# Interface mutations in a minibinder against a ChrR-like cupin

The target was a ChrR-like cupin domain-containing protein from Pseudomonadota. Its modelled binding site consisted mostly of loops, which an 85-residue minibinder met with helices 2 and 3 and the loop between them.

Target sequence: MKPALIEKIVDFGALDWEHPPHFDEGIDQVVLVDTLDEHAKRGMRTRIVRFAPGRGTLVPFVHDYHEEVYLITGDQSRYDVGSQVRFETYQPGSYFVRPAGTPHGPLCSDAGCLLLEIHYYGHREDAR

Starting binder sequence: MKTKAELKKEYDEKLQELIEEIKKTIEENKKLPKEERKKKAKEALREFSDEFVDIYYEYPGFLLSSEQQDELRELFKKLLALVNN

The two are predicted to dock like this:
């Protein structure tokens, strides 16, 4: 199935934000393209993720697809949930590639943030 | 040399052991004086987060189910509640 044509998004606040049942409170998504088939281990997904100010995830996360993330606006930090200490804080323009199986998080945002996330399955990763 | 099925079984056992340890820690911390409970719950959040990550490094390629993910999040929320009250 082909993705729909999307040429430009002007107002992120007007998008059809949803809160999937497995997301931490205050974290929402808009799926732009979704051909990801986790059963068949094929395809890709592009989504925008939004953290409300002061929100974060609690448990480190891992998935079996590759993930690219670009911080569009705001801030995001690695942090200790109990102490609330931020170990590392990222600025807009930060880019991450997380190969499949890479644990990450917990992550939070003080000012709130928008992330572009691209998920995909690929060929078996060579262990070189 | 272990098969994928054998490794999956070990992963599931380790994950279940972690879940049970978190539940036990929550119940034990509820019995502590408030300031000690707060301190122990903070330590537990960090320690259990690190243990979870260690399991993934030990068993690369295995994932949480959605149900396991929800359960761990709820347990971490309970630990965090002990920090905050």

All structures, and every mutation's effect on binding, were computed rather than measured. Each trial mutated the baseline, meaning the best binder so far, and was compared with it.

## Trial 1: Gln69→Met and Arg73→Lys

On binder helix 3, Gln69 touched target Phe61, while Arg73 contacted target Asp24 and hydrogen-bonded to the His22 backbone. Together, the mutations left predicted binding about the same and were not kept. Met69 reached target Val59 as well as Phe61. Lys73 retained the hydrogen bond and formed a salt bridge with Asp24, suggesting that lysine could substitute for arginine.

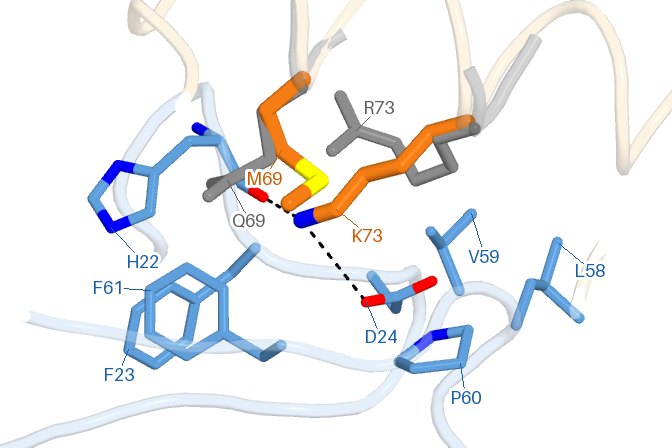
Gln69→Met and Arg73→Lys (old side chains gray, new orange), with target residues including His22, Asp24, Val59 and Phe61 in blue. Each close-up shows one of several predicted models, with close polar atoms joined by dashes; only those that persist from model to model count as bonds in the text.

## Trial 2: Lys77→Trp

Lys77, on helix 3, lay against target Leu58. Tryptophan was computed to be strongly unfavorable. The binder could no longer be placed reliably, perhaps because a rigid indole fitted poorly where a flexible chain had been.

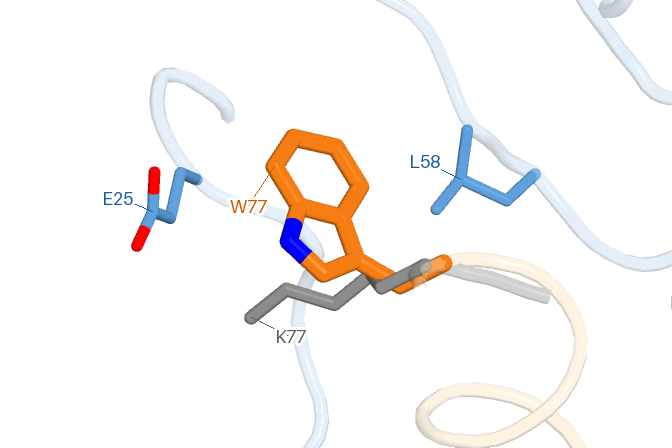
Lys77→Trp, overlaid on the baseline pose, near target Glu25 and Leu58.

## Trial 3: Leu45→Trp and Ser66→Gln

Leu45 on helix 2 only grazed target Val81 and Gly82, and Ser66 on helix 3 touched target His22. The pair was predicted to diminish binding sharply. No dependable complex emerged. Either larger side chain might have caused crowding, but their effects could not be separated.

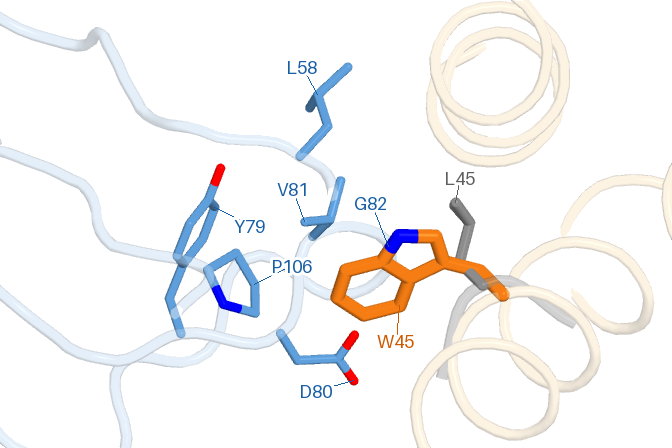
Leu45→Trp, overlaid on the baseline pose, near target Asp80, Val81 and Gly82.

## Trial 4: Asp70→Arg

Asp70, on helix 3, rested against target His22 and hydrogen-bonded to it. The charge reversal was computed to be highly unfavorable, leaving the binding mode uncertain. The histidine may need a short hydrogen-bond acceptor here, which arginine's side chain cannot supply.

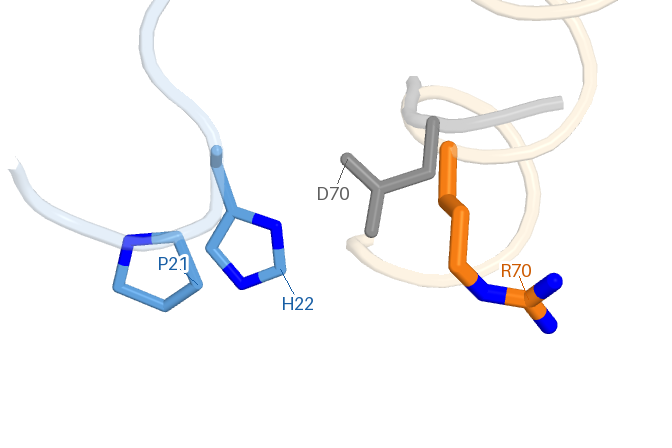
Asp70→Arg, overlaid on the baseline pose, beside target Pro21 and His22.

## Trial 5: Arg46→Leu and Asp70→Glu

Arg46 on helix 2 formed a salt bridge with target Asp80, while binder Asp70 engaged target His22. Changing both was predicted to diminish binding greatly, and no trustworthy arrangement resulted. Leucine cannot form a salt bridge, and glutamate may overreach the histidine, so either could have been responsible.

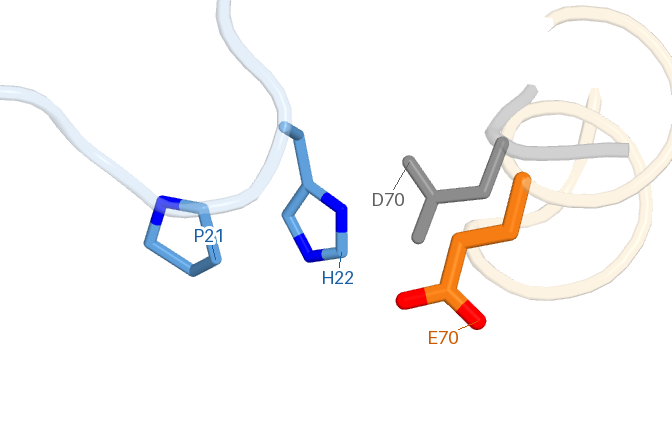
Asp70→Glu, overlaid on the baseline pose, beside target Pro21 and His22.

## Trial 6: Arg73→Phe

Binder Arg73 touched target Asp24 and donated a hydrogen bond to the His22 backbone. Phenylalanine was computed to be very unfavorable, and the interface became uncertain. Its ring lacks the charge and donor groups shared by arginine and lysine, which probably suited this polar patch.

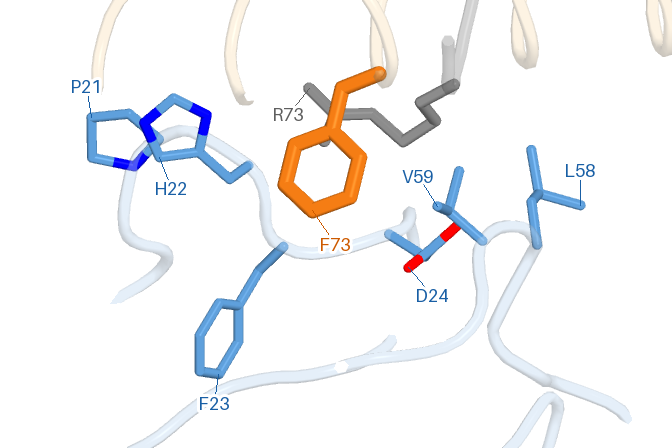
Arg73→Phe near target His22, Phe23 and Asp24.

## Trial 7: Ser49→Trp

Ser49, on helix 2, sat against target Pro60. Tryptophan was predicted to diminish binding severely. It contacted target Val81, Gly82 and Pro106 instead, while binder Lys42, Val53 and Tyr57 lost contacts and binder Asp50 approached the like-charged target Asp80. The bulky ring apparently gained its contacts by displacing the helix.

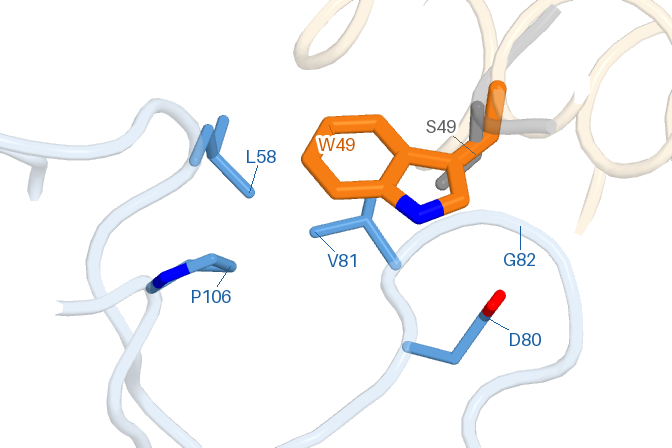
Ser49→Trp, with the old binder overlaid on the new pose, near target Val81, Gly82 and Pro106.

## Trial 8: Leu63→Glu and Gln69→Met

Leu63, in the binder's loop, touched target Val62, His63 and Asp64, and binder Gln69 touched target Phe61. The pair was computed to be favorable and became the baseline.

Met69 spanned the hydrophobic target residues Val59 and Phe61. Binder Tyr56 gained contacts with target Pro60 and Phe61, including a hydrogen bond to the Pro60 backbone. Glu63 still touched Val62 but sat near the acidic target Glu38 and Asp64. Better packing may have outweighed that repulsion, although neither mutation was tested alone.

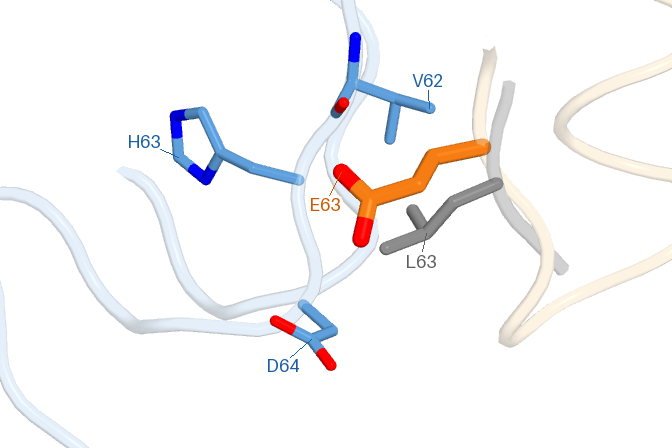
Leu63→Glu beside target Val62, His63 and Asp64.

## Trial 9: Leu80→Asp

Leu80, on helix 3, made a hydrophobic contact with target Val81. Aspartate was predicted to diminish binding drastically, with no well-defined complex. Pressing a charge against valine would likely carry a high cost in lost hydration.

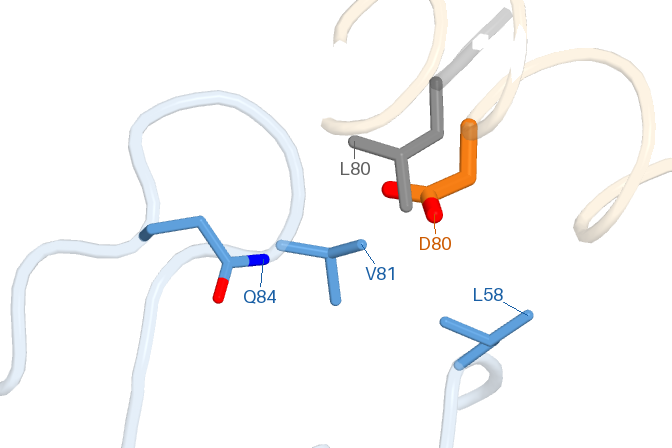
Leu80→Asp near target Leu58, Val81 and Gln84.

## Trial 10: Lys77→Met

In this baseline, binder Lys77 had traded its contact with target Leu58 for a salt bridge with target Glu25. Methionine was computed to be strongly unfavorable, and the binder's placement was unreliable. Since tryptophan had fared similarly, lost charge seemed a better explanation than bulk alone.

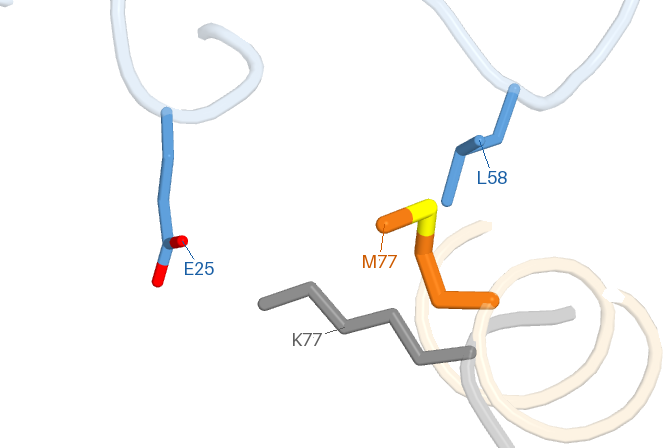
Lys77→Met, overlaid on the baseline pose, near target Glu25 and Leu58.

## Trial 11: Arg73→Trp

Binder Arg73 now formed a salt bridge with target Asp24 alongside its hydrogen bond to His22. Tryptophan was predicted to diminish binding greatly and gave no credible docking arrangement. As with phenylalanine, a neutral ring apparently could not replace a flexible cation.

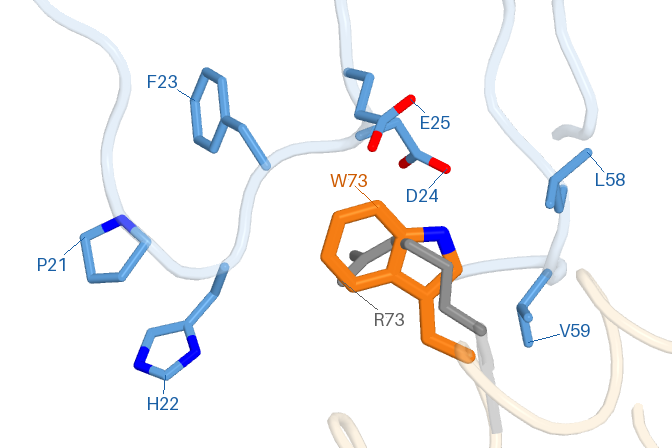
Arg73→Trp, overlaid on the baseline pose, near target His22, Asp24 and Glu25.

## Trial 12: Tyr56→Phe

Tyr56, on helix 2, lay against target Pro60, Phe61, Val62 and Pro103 and hydrogen-bonded to the Pro60 backbone. Removing its hydroxyl was computed to be unfavorable. Phe56 kept only the Val62 and Pro103 contacts, suggesting that the hydroxyl had anchored the ring to the target loop.

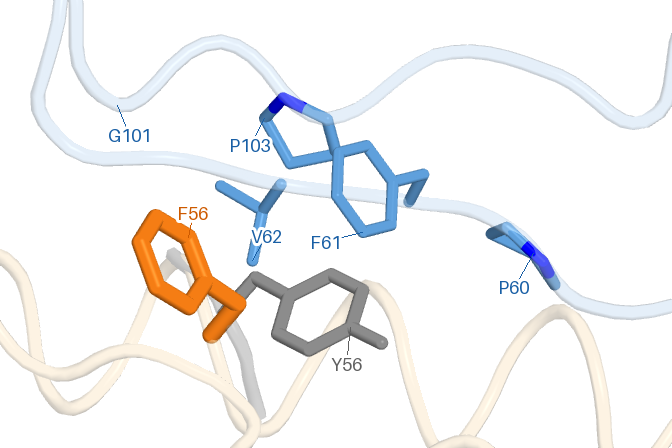
Tyr56→Phe among target Pro60, Phe61, Val62 and Pro103.

## Trial 13: Ser66→Gly

Ser66, early in helix 3, touched target His22. Glycine was predicted to boost binding and was carried forward. The Gly66 backbone hydrogen-bonded to His22, probably because removing the side chain let the histidine approach.

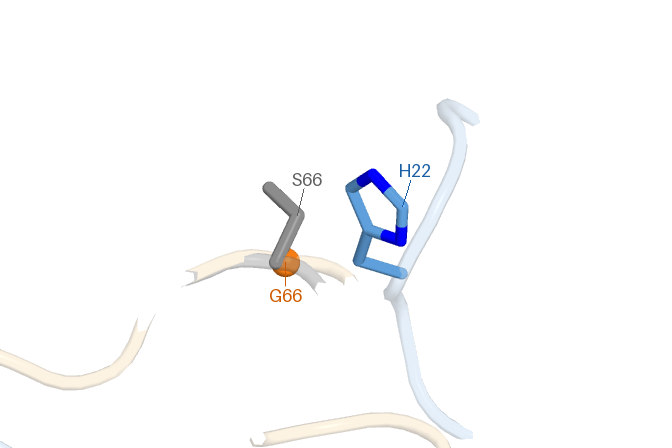
Ser66→Gly beside target His22.

## Trial 14: Tyr56→Leu

Binder Tyr56 still held its hydrogen bond to target Pro60 and its surrounding contacts. Leucine was computed to be unfavorable. It touched only target Val62 and Pro103, and contacts gained by binder Phe52 with target Val59 and Pro60 did not compensate. The missing hydroxyl was again a likely cause.

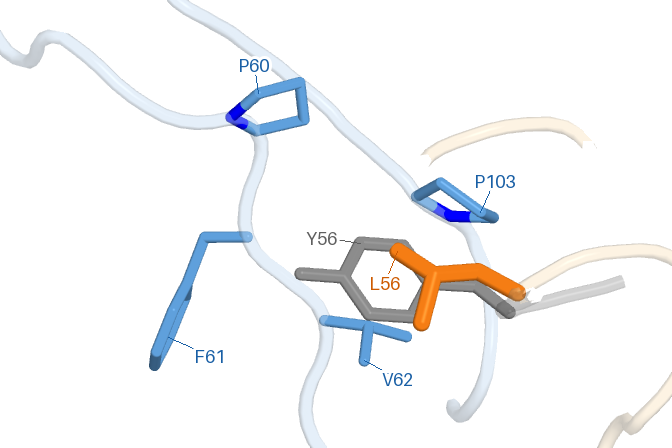
Tyr56→Leu among target Pro60, Phe61, Val62 and Pro103.

## Trial 15: Leu64→Asp

Leu64, in the binder's loop, made only glancing contact with target Val59 and Pro60. Aspartate was predicted to diminish binding sharply. The binder docked differently, and Asp64 had no consistent target partner. Direct contacts did not explain so large an effect; leucine may have supported the loop's shape.

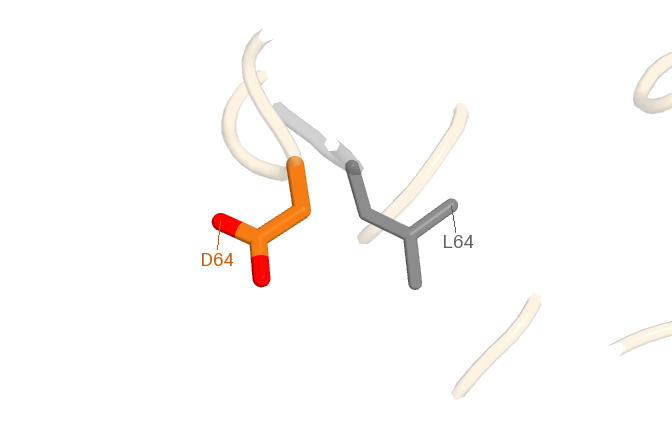
Leu64→Asp, with the old binder overlaid on the new pose.

## Trial 16: Phe52→Leu

Phe52, on helix 2, had originally touched target Val59 and Pro60 but had no persistent target contact in this baseline. Leucine was computed to be favorable and joined the baseline. Leu52 settled against Pro60, and binder Arg46 regained its salt bridge with target Asp80. The smaller side chain may have let the helix seat better.

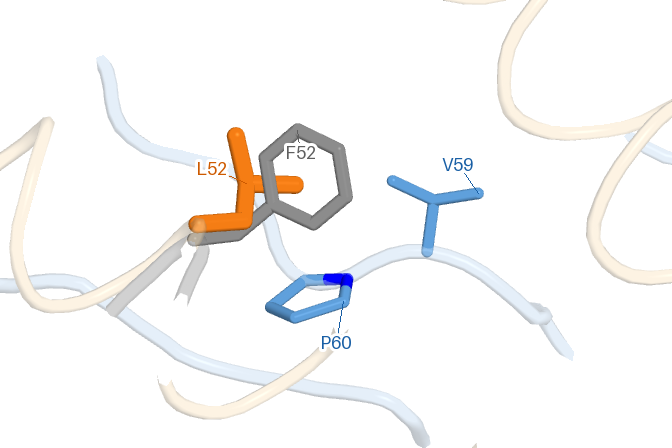
Phe52→Leu beside target Val59 and Pro60.

## Trial 17: Tyr57→Glu

Tyr57, on helix 2, rested on target Pro103. Glutamate was computed to be roughly neutral and was not adopted. Glu57 still touched Pro103, suggesting that this contact needed no ring, although binder Leu52 and Glu63 lost contact with target Pro60 and His63, respectively.

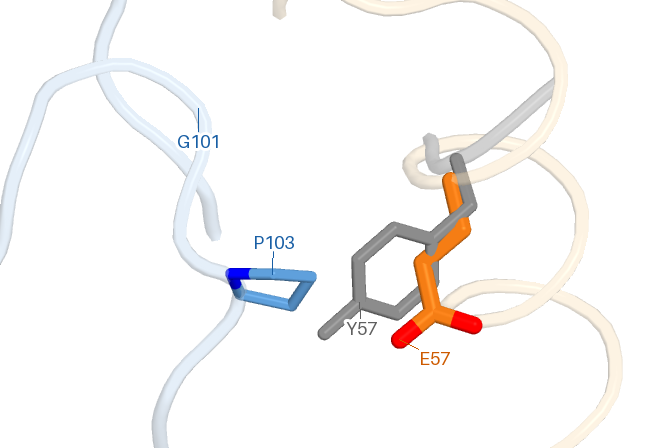
Tyr57→Glu near target Gly101 and Pro103.

## Trial 18: Lys42→Arg

Lys42, on helix 2, lay against target Gly82. Arginine was predicted to leave binding essentially unchanged, so the baseline stood. Arg42 made the same contact, and either long, basic side chain seemed adequate.

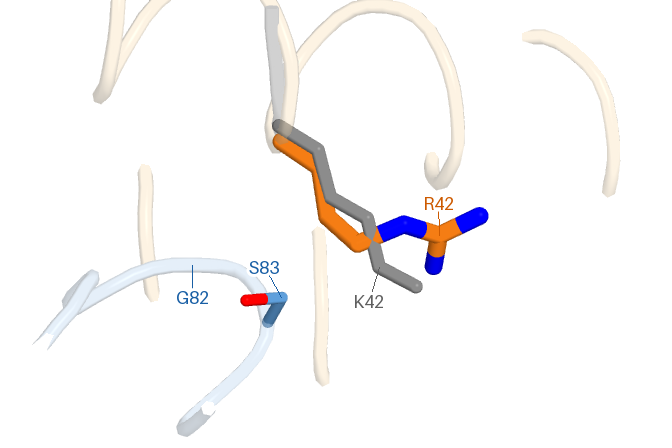
Lys42→Arg near target Gly82 and Ser83.

## Final design and the target's preferences

The best design combined Phe52→Leu, Leu63→Glu, Ser66→Gly and Gln69→Met, and was computed to be far more favorable than the start.

Final binder sequence: MKTKAELKKEYDEKLQELIEEIKKTIEENKKLPKEERKKKAKEALREFSDELVDIYYEYPGFELSGEQMDELRELFKKLLALVNN

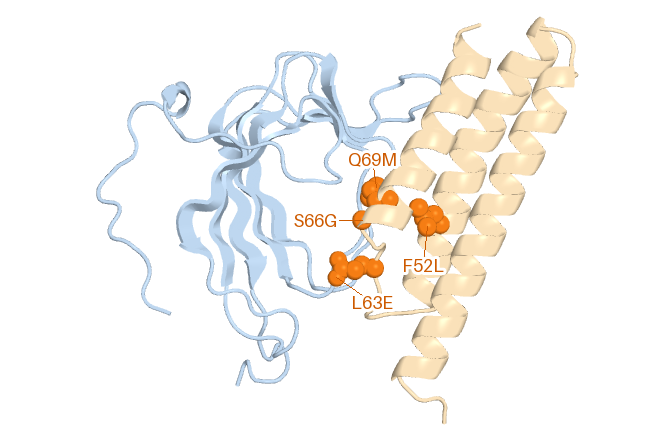
The final complex, with the target pale blue, the binder pale orange and the side chains that differ from the start as orange spheres.

Along the target's Leu58–Val62 loop, the predictions favored well-fitted hydrophobic packing with a polar anchor: leucine over phenylalanine at binder position 52, and tyrosine at 56 to hydrogen-bond to the target's Pro60 backbone. Binder Val53, Leu72 and Phe76 also lined this loop but were not varied, and Met69 was favored in combination with Glu63.

Around target His22, Asp24 and Glu25, they favored polar partners on the binder: glycine at 66, aspartate at 70, and flexible positive side chains at 73 and 77. Binder positions 42 and 57 tolerated the alternatives tried.

The predictions argued against tryptophan in place of the binder's small Ser49, aromatic rings at 73, loss of charge at 77, charge reversal at 70, and aspartate in place of Leu64 or Leu80.